# Designing a minibinder for a response regulator receiver protein

The target is a response regulator receiver protein from Oleidesulfovibrio, possibly just one domain of it.

Target sequence: MATILIADDDPVTRTTLSIMLEDEDHEVYEAADSAETLDLLETTEPHVVFMDMVLPDCEAGEGITRVRRAAPAVTIIAMTGQPDTARFSAMARDAGCKECLIKPFEKNRVLALTRKVLAARGHKV

The site combines a helical face, bearing hydrophobic, polar and acidic side chains, with neighboring loops. A 67-residue minibinder meets it with its second and third helices and the loop between them.

Starting binder sequence: MSEEERRGLEEVTRMFEEARASGRVYSREELRELLREMLRRIDAAKLIAVAQRYFRELKEEAERRAQ

Computed backbone of the complex, before any changes:
Amino acid sequence: MATILIADDDPVTRTTLSIMLEDEDHEVYEAADSAETLDLLETTEPHVVFMDMVLPDCEAGEGITRVRRAAPAVTIIAMTGQPDTARFSAMARDAGCKECLIKPFEKNRVLALTRKVLAARGHKV
Amino acid sequence: MSEEERRGLEEVTRMFEEARASGRVYSREELRELLREMLRRIDAAKLIAVAQRYFRELKEEAERRAQ
Repeated sequence: MATILIADDDPVTRTTLSIMLEDEDHEVYEAADSAETLDLLETTEPHVVFMDMVLPDCEAGEGITRVRRAAPAVTIIAMTGQPDTARFSAMARDAGCKECLIKPFEKNRVLALTRKVLAARGHKV
Repeated sequence: MSEEERRGLEEVTRMFEEARASGRVYSREELRELLREMLRRIDAAKLIAVAQRYFRELKEEAERRAQ
């Protein structure tokens, strides 16, 4: 069990991820933009943040930079979509994010990546 | 696409069409439960694609009615 924060402005994507992760007994919080993400970082202290590369209140990739500055110990999984998948994946890596989830994503990929990240943090997964 | 996946997609599409036809406003919790049921029938990637199309069509329809 871990605390996970999902930052995505698409309510269906956000809710779908929440459902998948809550079904794995994680505690899940949701944010629609980077400002809300930063507020929740302070109050929920998540282990993992799923962070969309494109959010309505900042430049692409800027949300990752803000989260890393505010909570350096958090593991960030960048979320990137088409058609700019390669560009946004590279931007996430340059911002210091080692893990990327490509939209449209499958449940198996989401759960496997989450387990990988938590195992690297020393959680029993 | 497998027959099970095709059947699941058809059912999810019908569920969206029924929601649209009802004119009902779903609460956050009601929408969550609807999406949970849909996820039992199709994969997340397919659900997100269908839902994005559905909400786009609703927005376009509402804009036409406001004219």

All structures and binding changes here are a computer model's estimates, not measurements. Each round edits the current lead, the best binder so far.

## Round 1: Phe55Tyr

Binder Phe55, in helix 3, rests against target Val12. What does adding a hydroxyl to its ring do?

Prediction: The design comes out far ahead and becomes the current lead. Tyr55 still touches Val12. Elsewhere, binder Arg28 gains a salt bridge to target Glu30 and binder Gln52 a hydrogen bond to target Thr13, while binder Ala45 loses its backbone bond to target Phe105. The benefit may lie in this wider adjustment.

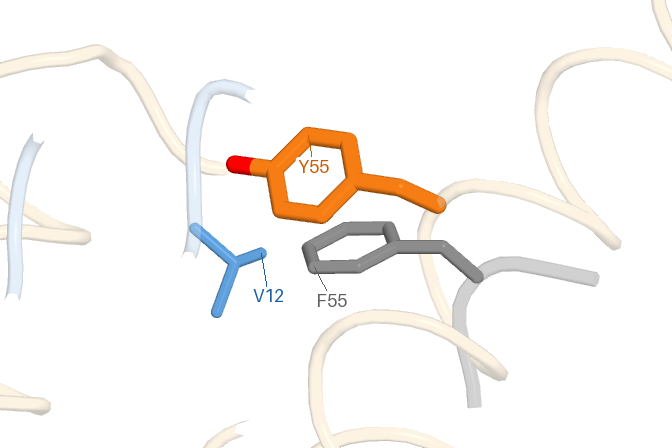
Phe55Tyr beside target Val12, with the old side chain gray, the new one orange and the target blue. Only one of the repeated predictions is pictured each time, with dashes for its possible hydrogen bonds; the text goes by what most predictions agree on, which may be fewer bonds.

## Round 2: Asp43Thr

Asp43, in the binder's loop, sits near target Glu106, another negative charge. How does threonine fare?

Prediction: The edit is predicted to be helpful and is kept. Thr43 makes no lasting target contact at this stage, so the gain probably comes from removing repulsion.

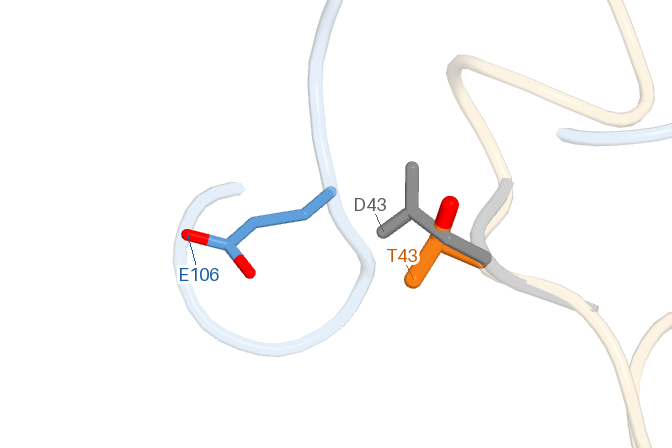
Asp43Thr with target Glu106.

## Round 3: Gln52Met

Gln52, in binder helix 3, hydrogen-bonds to target Asp10 and Thr13 and touches Val12. What happens with methionine?

Prediction: This design falls far behind and is dropped. Met52 lies against target Lys103 and Pro104 instead, and other contacts rearrange. Methionine cannot replace the amide's hydrogen bonds, which may help position the helix.

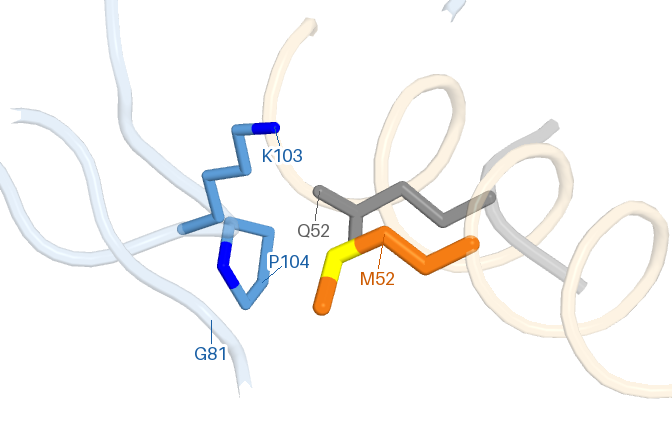
Gln52Met with target Gly81, Lys103 and Pro104, the old binder overlaid on the new pose.

## Round 4: Arg36Ile/Leu39Tyr/Ile48Tyr/Gln52Arg

In binder helix 2, Arg36 pairs with target Glu22 and Asp23, and Leu39 touches target Thr16 and Ile19. In helix 3, Ile48 meets target Val12, Thr16 and Phe105, while Gln52 supplies hydrogen bonds. What if all four change?

Prediction: The set is predicted to be very harmful and is discarded. The model cannot place the binder reliably. Lost polar bonds and crowding are plausible causes, but no single edit can be blamed.

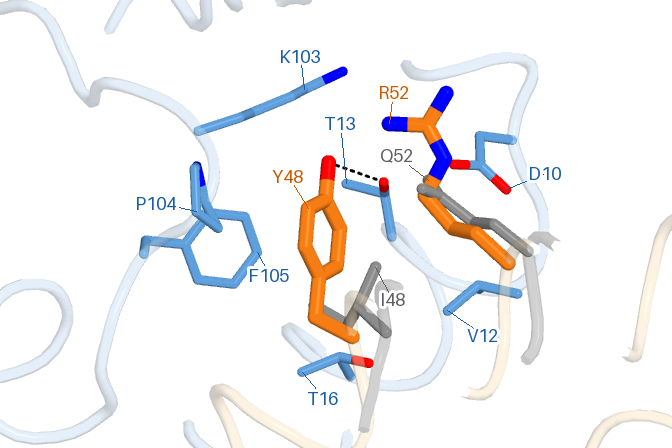
Ile48Tyr/Gln52Arg with target residues including Asp10, Val12, Thr16 and Phe105.

## Round 5: Glu3Pro/Phe16Tyr/Glu29Ala/Tyr55Phe

Binder Glu3 and Phe16 in helix 1 and Glu29 in helix 2 lack stable target contacts, while Tyr55 touches target Val12. How does this combination do?

Prediction: It comes out far behind, and the current lead stays. No dependable binding arrangement emerges, so contacts cannot explain the loss. Proline can disturb a helix, but its effect is not isolated here.

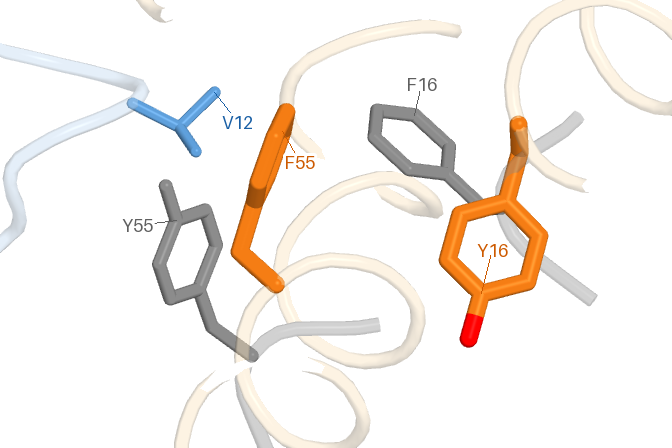
Tyr55Phe/Phe16Tyr with target Val12.

## Round 6: Leu35Met/Arg36Gly/Ile48Phe/Gln52Phe

Leu35, in binder helix 2, touches target Thr15, and binder Arg36, Ile48 and Gln52 hold the contacts described above. What follows from replacing them together?

Prediction: The edits are predicted to be very harmful and are set aside. The binder's placement becomes uncertain. As in round 4, the salt-bridging arginine and hydrogen-bonding glutamine disappear, and glycine may also loosen the helix.

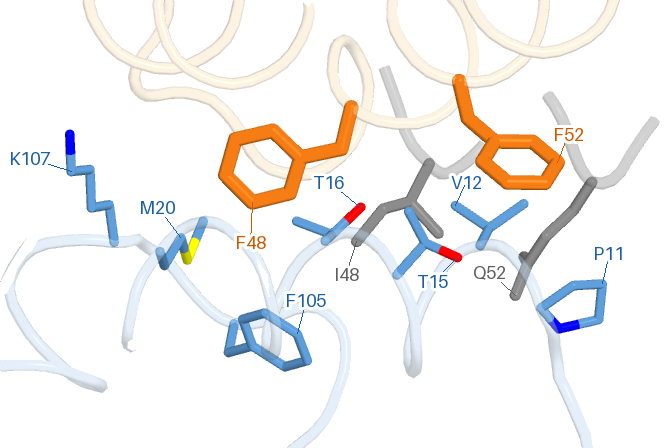
Ile48Phe/Gln52Phe with target residues including Val12, Thr16, Met20 and Phe105.

## Round 7: Ala44Ser

Ala44, in the binder's loop, leans on target Glu106. What difference does a small polar side chain make?

Prediction: Serine comes out ahead and joins the current lead. It only grazes Glu106, but binder Leu39 gains a backbone hydrogen bond with target Lys107, and binder Arg40 a salt bridge with target Asp23. Binder Leu35 trades target Thr15 for Ile19. The gain seems to come from the interface resettling.

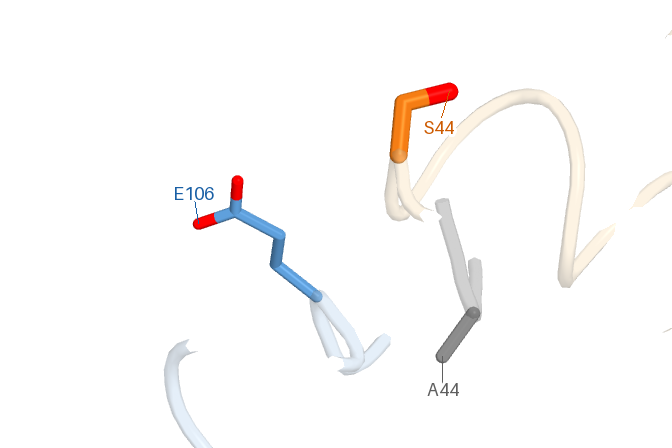
Ala44Ser with target Glu106, the old binder overlaid on the new pose.

## Round 8: Ser44Val

Binder Ser44 just brushes target Glu106. How does branched, hydrophobic valine compare?

Prediction: Valine lands far behind, so serine stays. Val44 touches target Met20, Phe105, Glu106 and Lys107, with a backbone hydrogen bond to Glu106. However, binder Arg36 loses target Glu22, and binder Leu39 its bond to Lys107. Fitting valine in may cost more valuable contacts elsewhere.

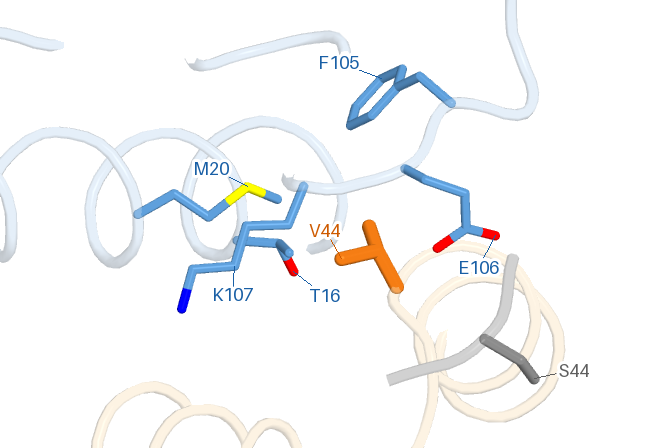
Ser44Val with target Thr16, Met20, Phe105, Glu106 and Lys107, the old binder overlaid on the new pose.

## Round 9: Arg28Asp

Arg28, in binder helix 2, has no regular target partner in the current lead. Does reversing its charge matter?

Prediction: The reversal is predicted to be harmless but is not adopted. Asp28 finds no partner either, suggesting that the earlier salt bridge to target Glu30 is dispensable.

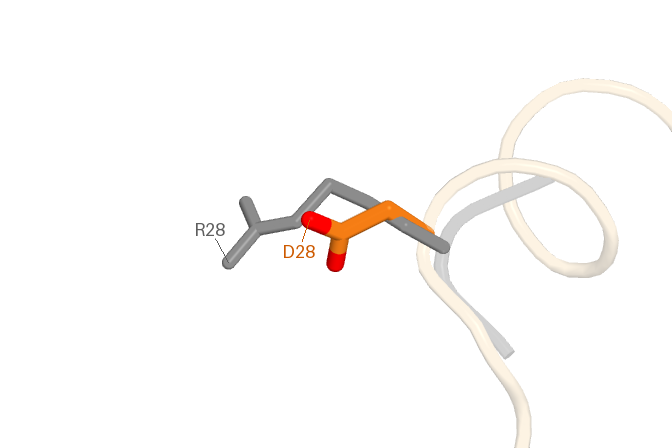
Arg28Asp, with no target residue near enough to draw.

## Round 10: Arg36Val/Thr43Asp/Tyr55Gln/Arg56Trp

Binder Arg36 pairs with target Glu22 and Asp23, and binder Thr43 now bonds backbone to backbone with target Lys107. In helix 3, Tyr55 and Arg56 cover target Val12. Where do these four edits leave the design?

Prediction: It comes out far behind and is dropped. The binder shifts. Val36 touches target Ile19 without salt bridges, Asp43 approaches the like charge of target Glu106, Gln55 skims target Asp10 and Pro11, and Trp56 has no lasting contact. Any of these could contribute.

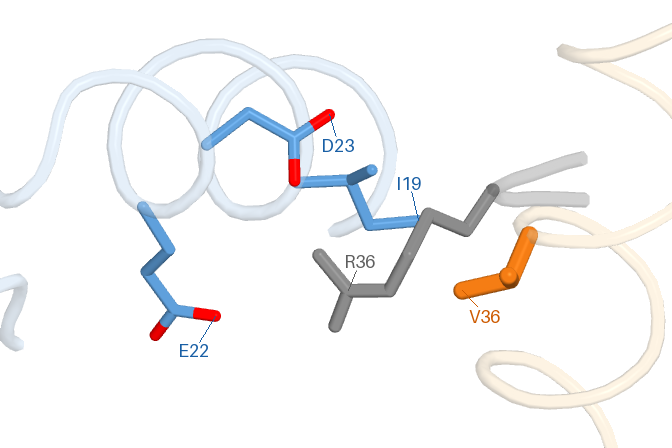
Arg36Val with target Ile19, Glu22 and Asp23.

## Round 11: Arg24Lys

Binder Arg24, in the loop before helix 2, does not steadily touch the target. What does lysine change?

Prediction: The designs come out about level, and arginine stays. Lys24 keeps the charge and likewise lacks a partner, which probably explains the tie.

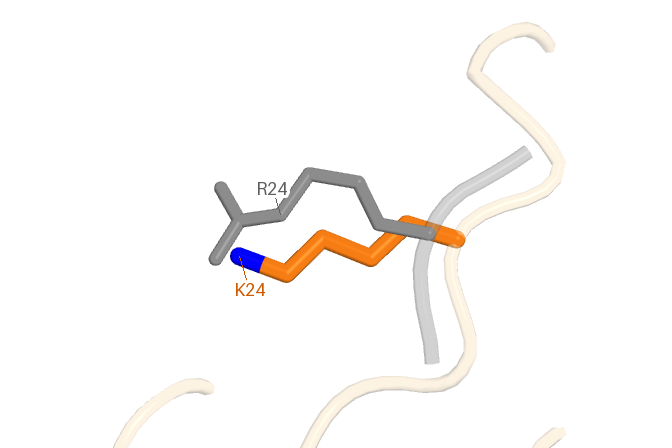
Arg24Lys, with no target residue within drawing range.

## Round 12: Arg36Asn

Binder Arg36 lies across target Ile19 and reaches Glu22 and Asp23. What happens with asparagine as the only edit?

Prediction: It is predicted to be very harmful and is rejected. Asn36 still touches Ile19, but the salt bridges vanish, as does binder Ile42's backbone hydrogen bond with target Lys107. This suggests that length and positive charge matter here.

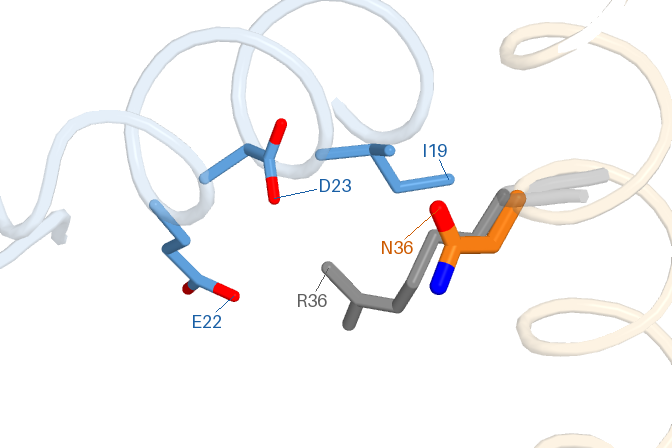
Arg36Asn with target Ile19, Glu22 and Asp23.

## Round 13: Glu29Ala

Glu29, in binder helix 2, makes no consistent target contact. What does trimming it to alanine do?

Prediction: The edit is predicted to be harmless, and the current lead is unchanged. Ala29 also stays off the target, so this edit alone is unlikely to explain round 5.

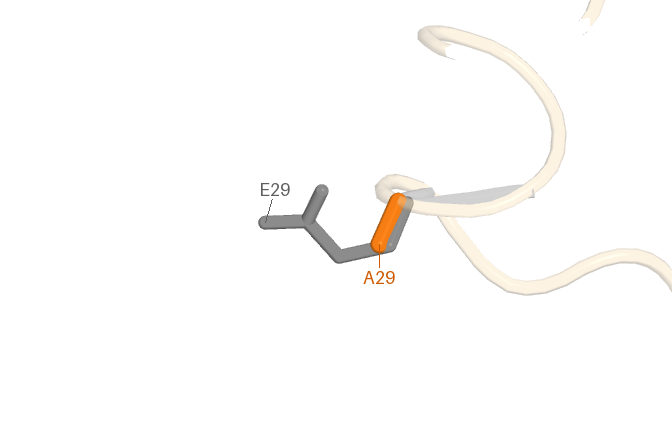
Glu29Ala, with no target residue close enough to show.

## Round 14: Tyr26Phe

Binder Tyr26 sits in a loop without a stable target partner. Does its hydroxyl matter?

Prediction: The result is roughly a tie, and tyrosine remains. Phe26 is equally uninvolved, so the hydroxyl appears unimportant to the interface.

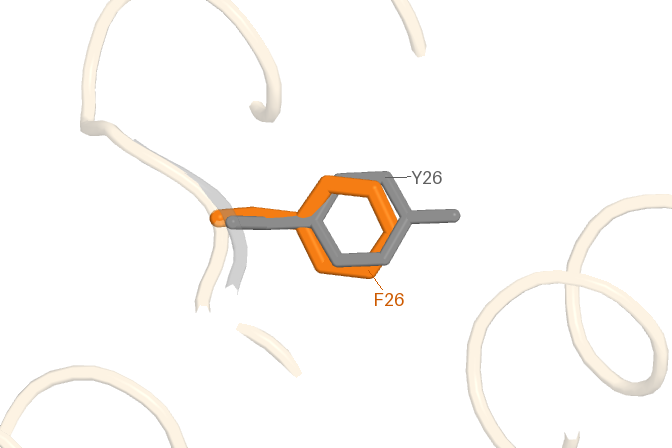
Tyr26Phe, with no target residue near enough to appear.

## Round 15: Tyr55Phe

Binder Tyr55 rests on target Val12. What if the edit from round 1 is undone?

Prediction: The reversal is predicted to be harmless, though not carried forward. Phe55 touches target Val12 and Thr15. Either ring now serves, suggesting that tyrosine's early advantage depends on the surrounding design.

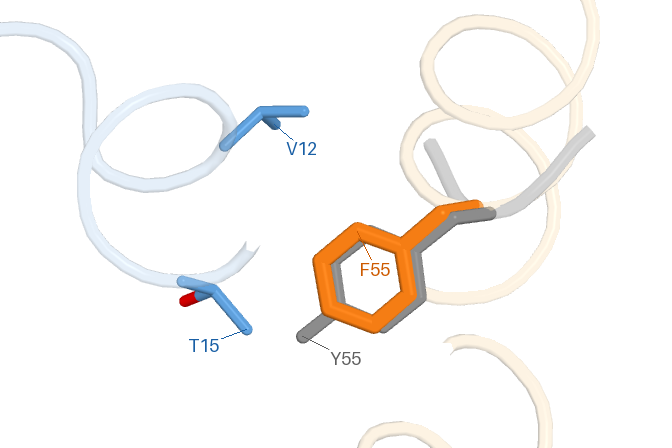
Tyr55Phe with target Val12 and Thr15.

## Round 16: Ala45Lys

Ala45, at the start of binder helix 3, nestles against target Pro104 and Phe105. How does a long, positive side chain fare?

Prediction: Lysine comes out behind, so alanine stays. Lys45 touches target Pro104 and Glu106 but leaves Phe105 and forms no salt bridge. It may be too long for this spot.

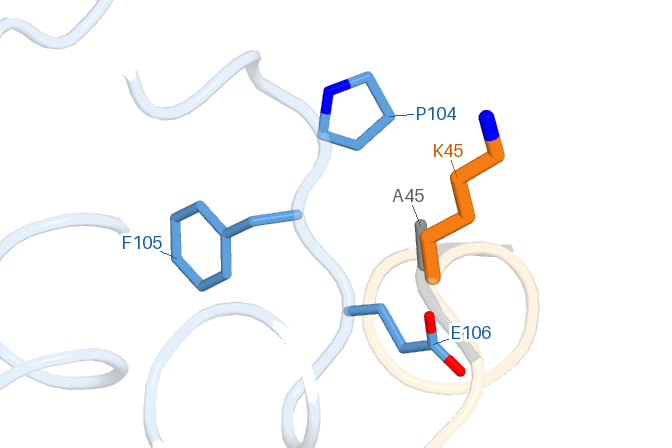
Ala45Lys with target Pro104, Phe105 and Glu106.

## Round 17: Ala45Tyr

Binder Ala45 still meets target Pro104 and Phe105. What about an aromatic ring here?

Prediction: Tyrosine is predicted to be very harmful and is dropped. Tyr45 keeps those partners and adds target Glu106, including a backbone hydrogen bond. The contacts do not explain the loss, but together with lysine it suggests that bulk is poorly tolerated.

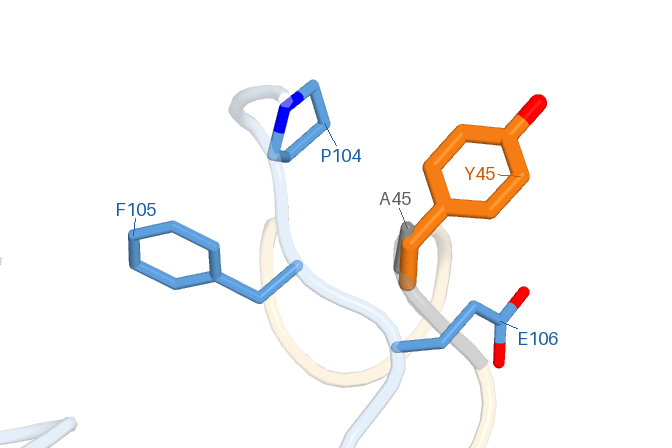
Ala45Tyr with target Pro104, Phe105 and Glu106.

## Round 18: Phe16Tyr/Leu35Phe/Glu57Asp/Lys59Leu

Binder Leu35 touches target Ile19, while binder Phe16 in helix 1 and Glu57 and Lys59 in helix 3 have no lasting target contacts. What do these edits do together?

Prediction: The set comes out ahead and is kept. Phe35 spans target Thr15, Thr16 and Ile19, Leu59 grazes target Val12, and Tyr16 and Asp57 stay clear. Broader coverage by the ring is a plausible cause, but no variant tests it alone.

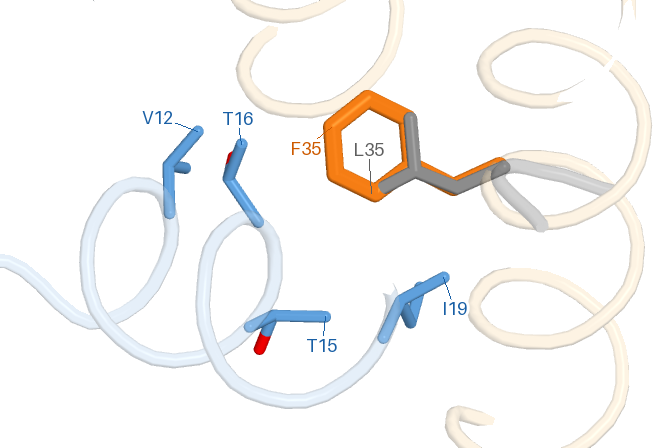
Leu35Phe with target Val12, Thr15, Thr16 and Ile19.

## What this target wants from a binder

The round 18 design is the best overall, far ahead of the start in the prediction and with a confidently modelled interface. It carries Phe16Tyr/Leu35Phe/Asp43Thr/Ala44Ser/Phe55Tyr/Glu57Asp/Lys59Leu.

Final binder sequence: MSEEERRGLEEVTRMYEEARASGRVYSREELRELFREMLRRITSAKLIAVAQRYYRDLLEEAERRAQ

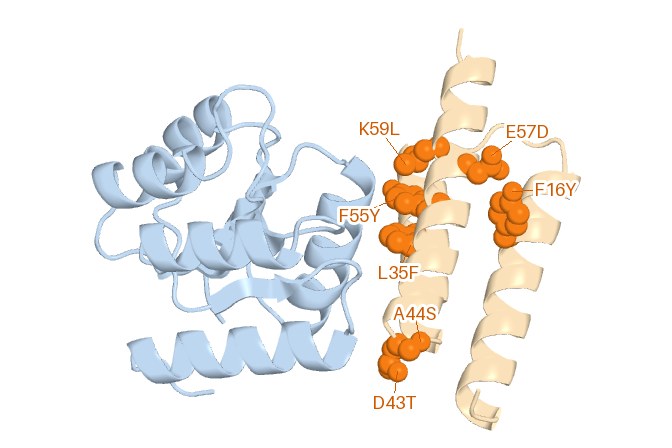
The final complex, with the target pale blue, the binder pale orange and side chains that differ from the start as orange spheres.

The predictions favor hydrophobic cover for the target's helical face. Binder Phe35 and Leu39 lie over target Thr16 and Ile19, binder Ile48 meets target Met20, and either tyrosine or phenylalanine at position 55 covers target Val12. Around this patch they favor long, positive side chains: binder Arg36 pairs with target Glu22 and Asp23, supported by binder Arg32 and Arg40, while Arg56 reaches target Asp10. Position 52 appears to suit a hydrogen-bonding glutamine, whose final partner is target Thr16.

Beside target Pro104 to Lys107, the predictions favor small, uncharged binder residues, namely Thr43, Ser44 and Ala45, with backbone hydrogen bonds linking this region to Lys107. They argue against a negative charge at 43, valine at 44, bulk at 45, methionine at 52 and a short, neutral residue at 36. The edits tried alone at binder positions 24, 26, 28 and 29 make little predicted difference.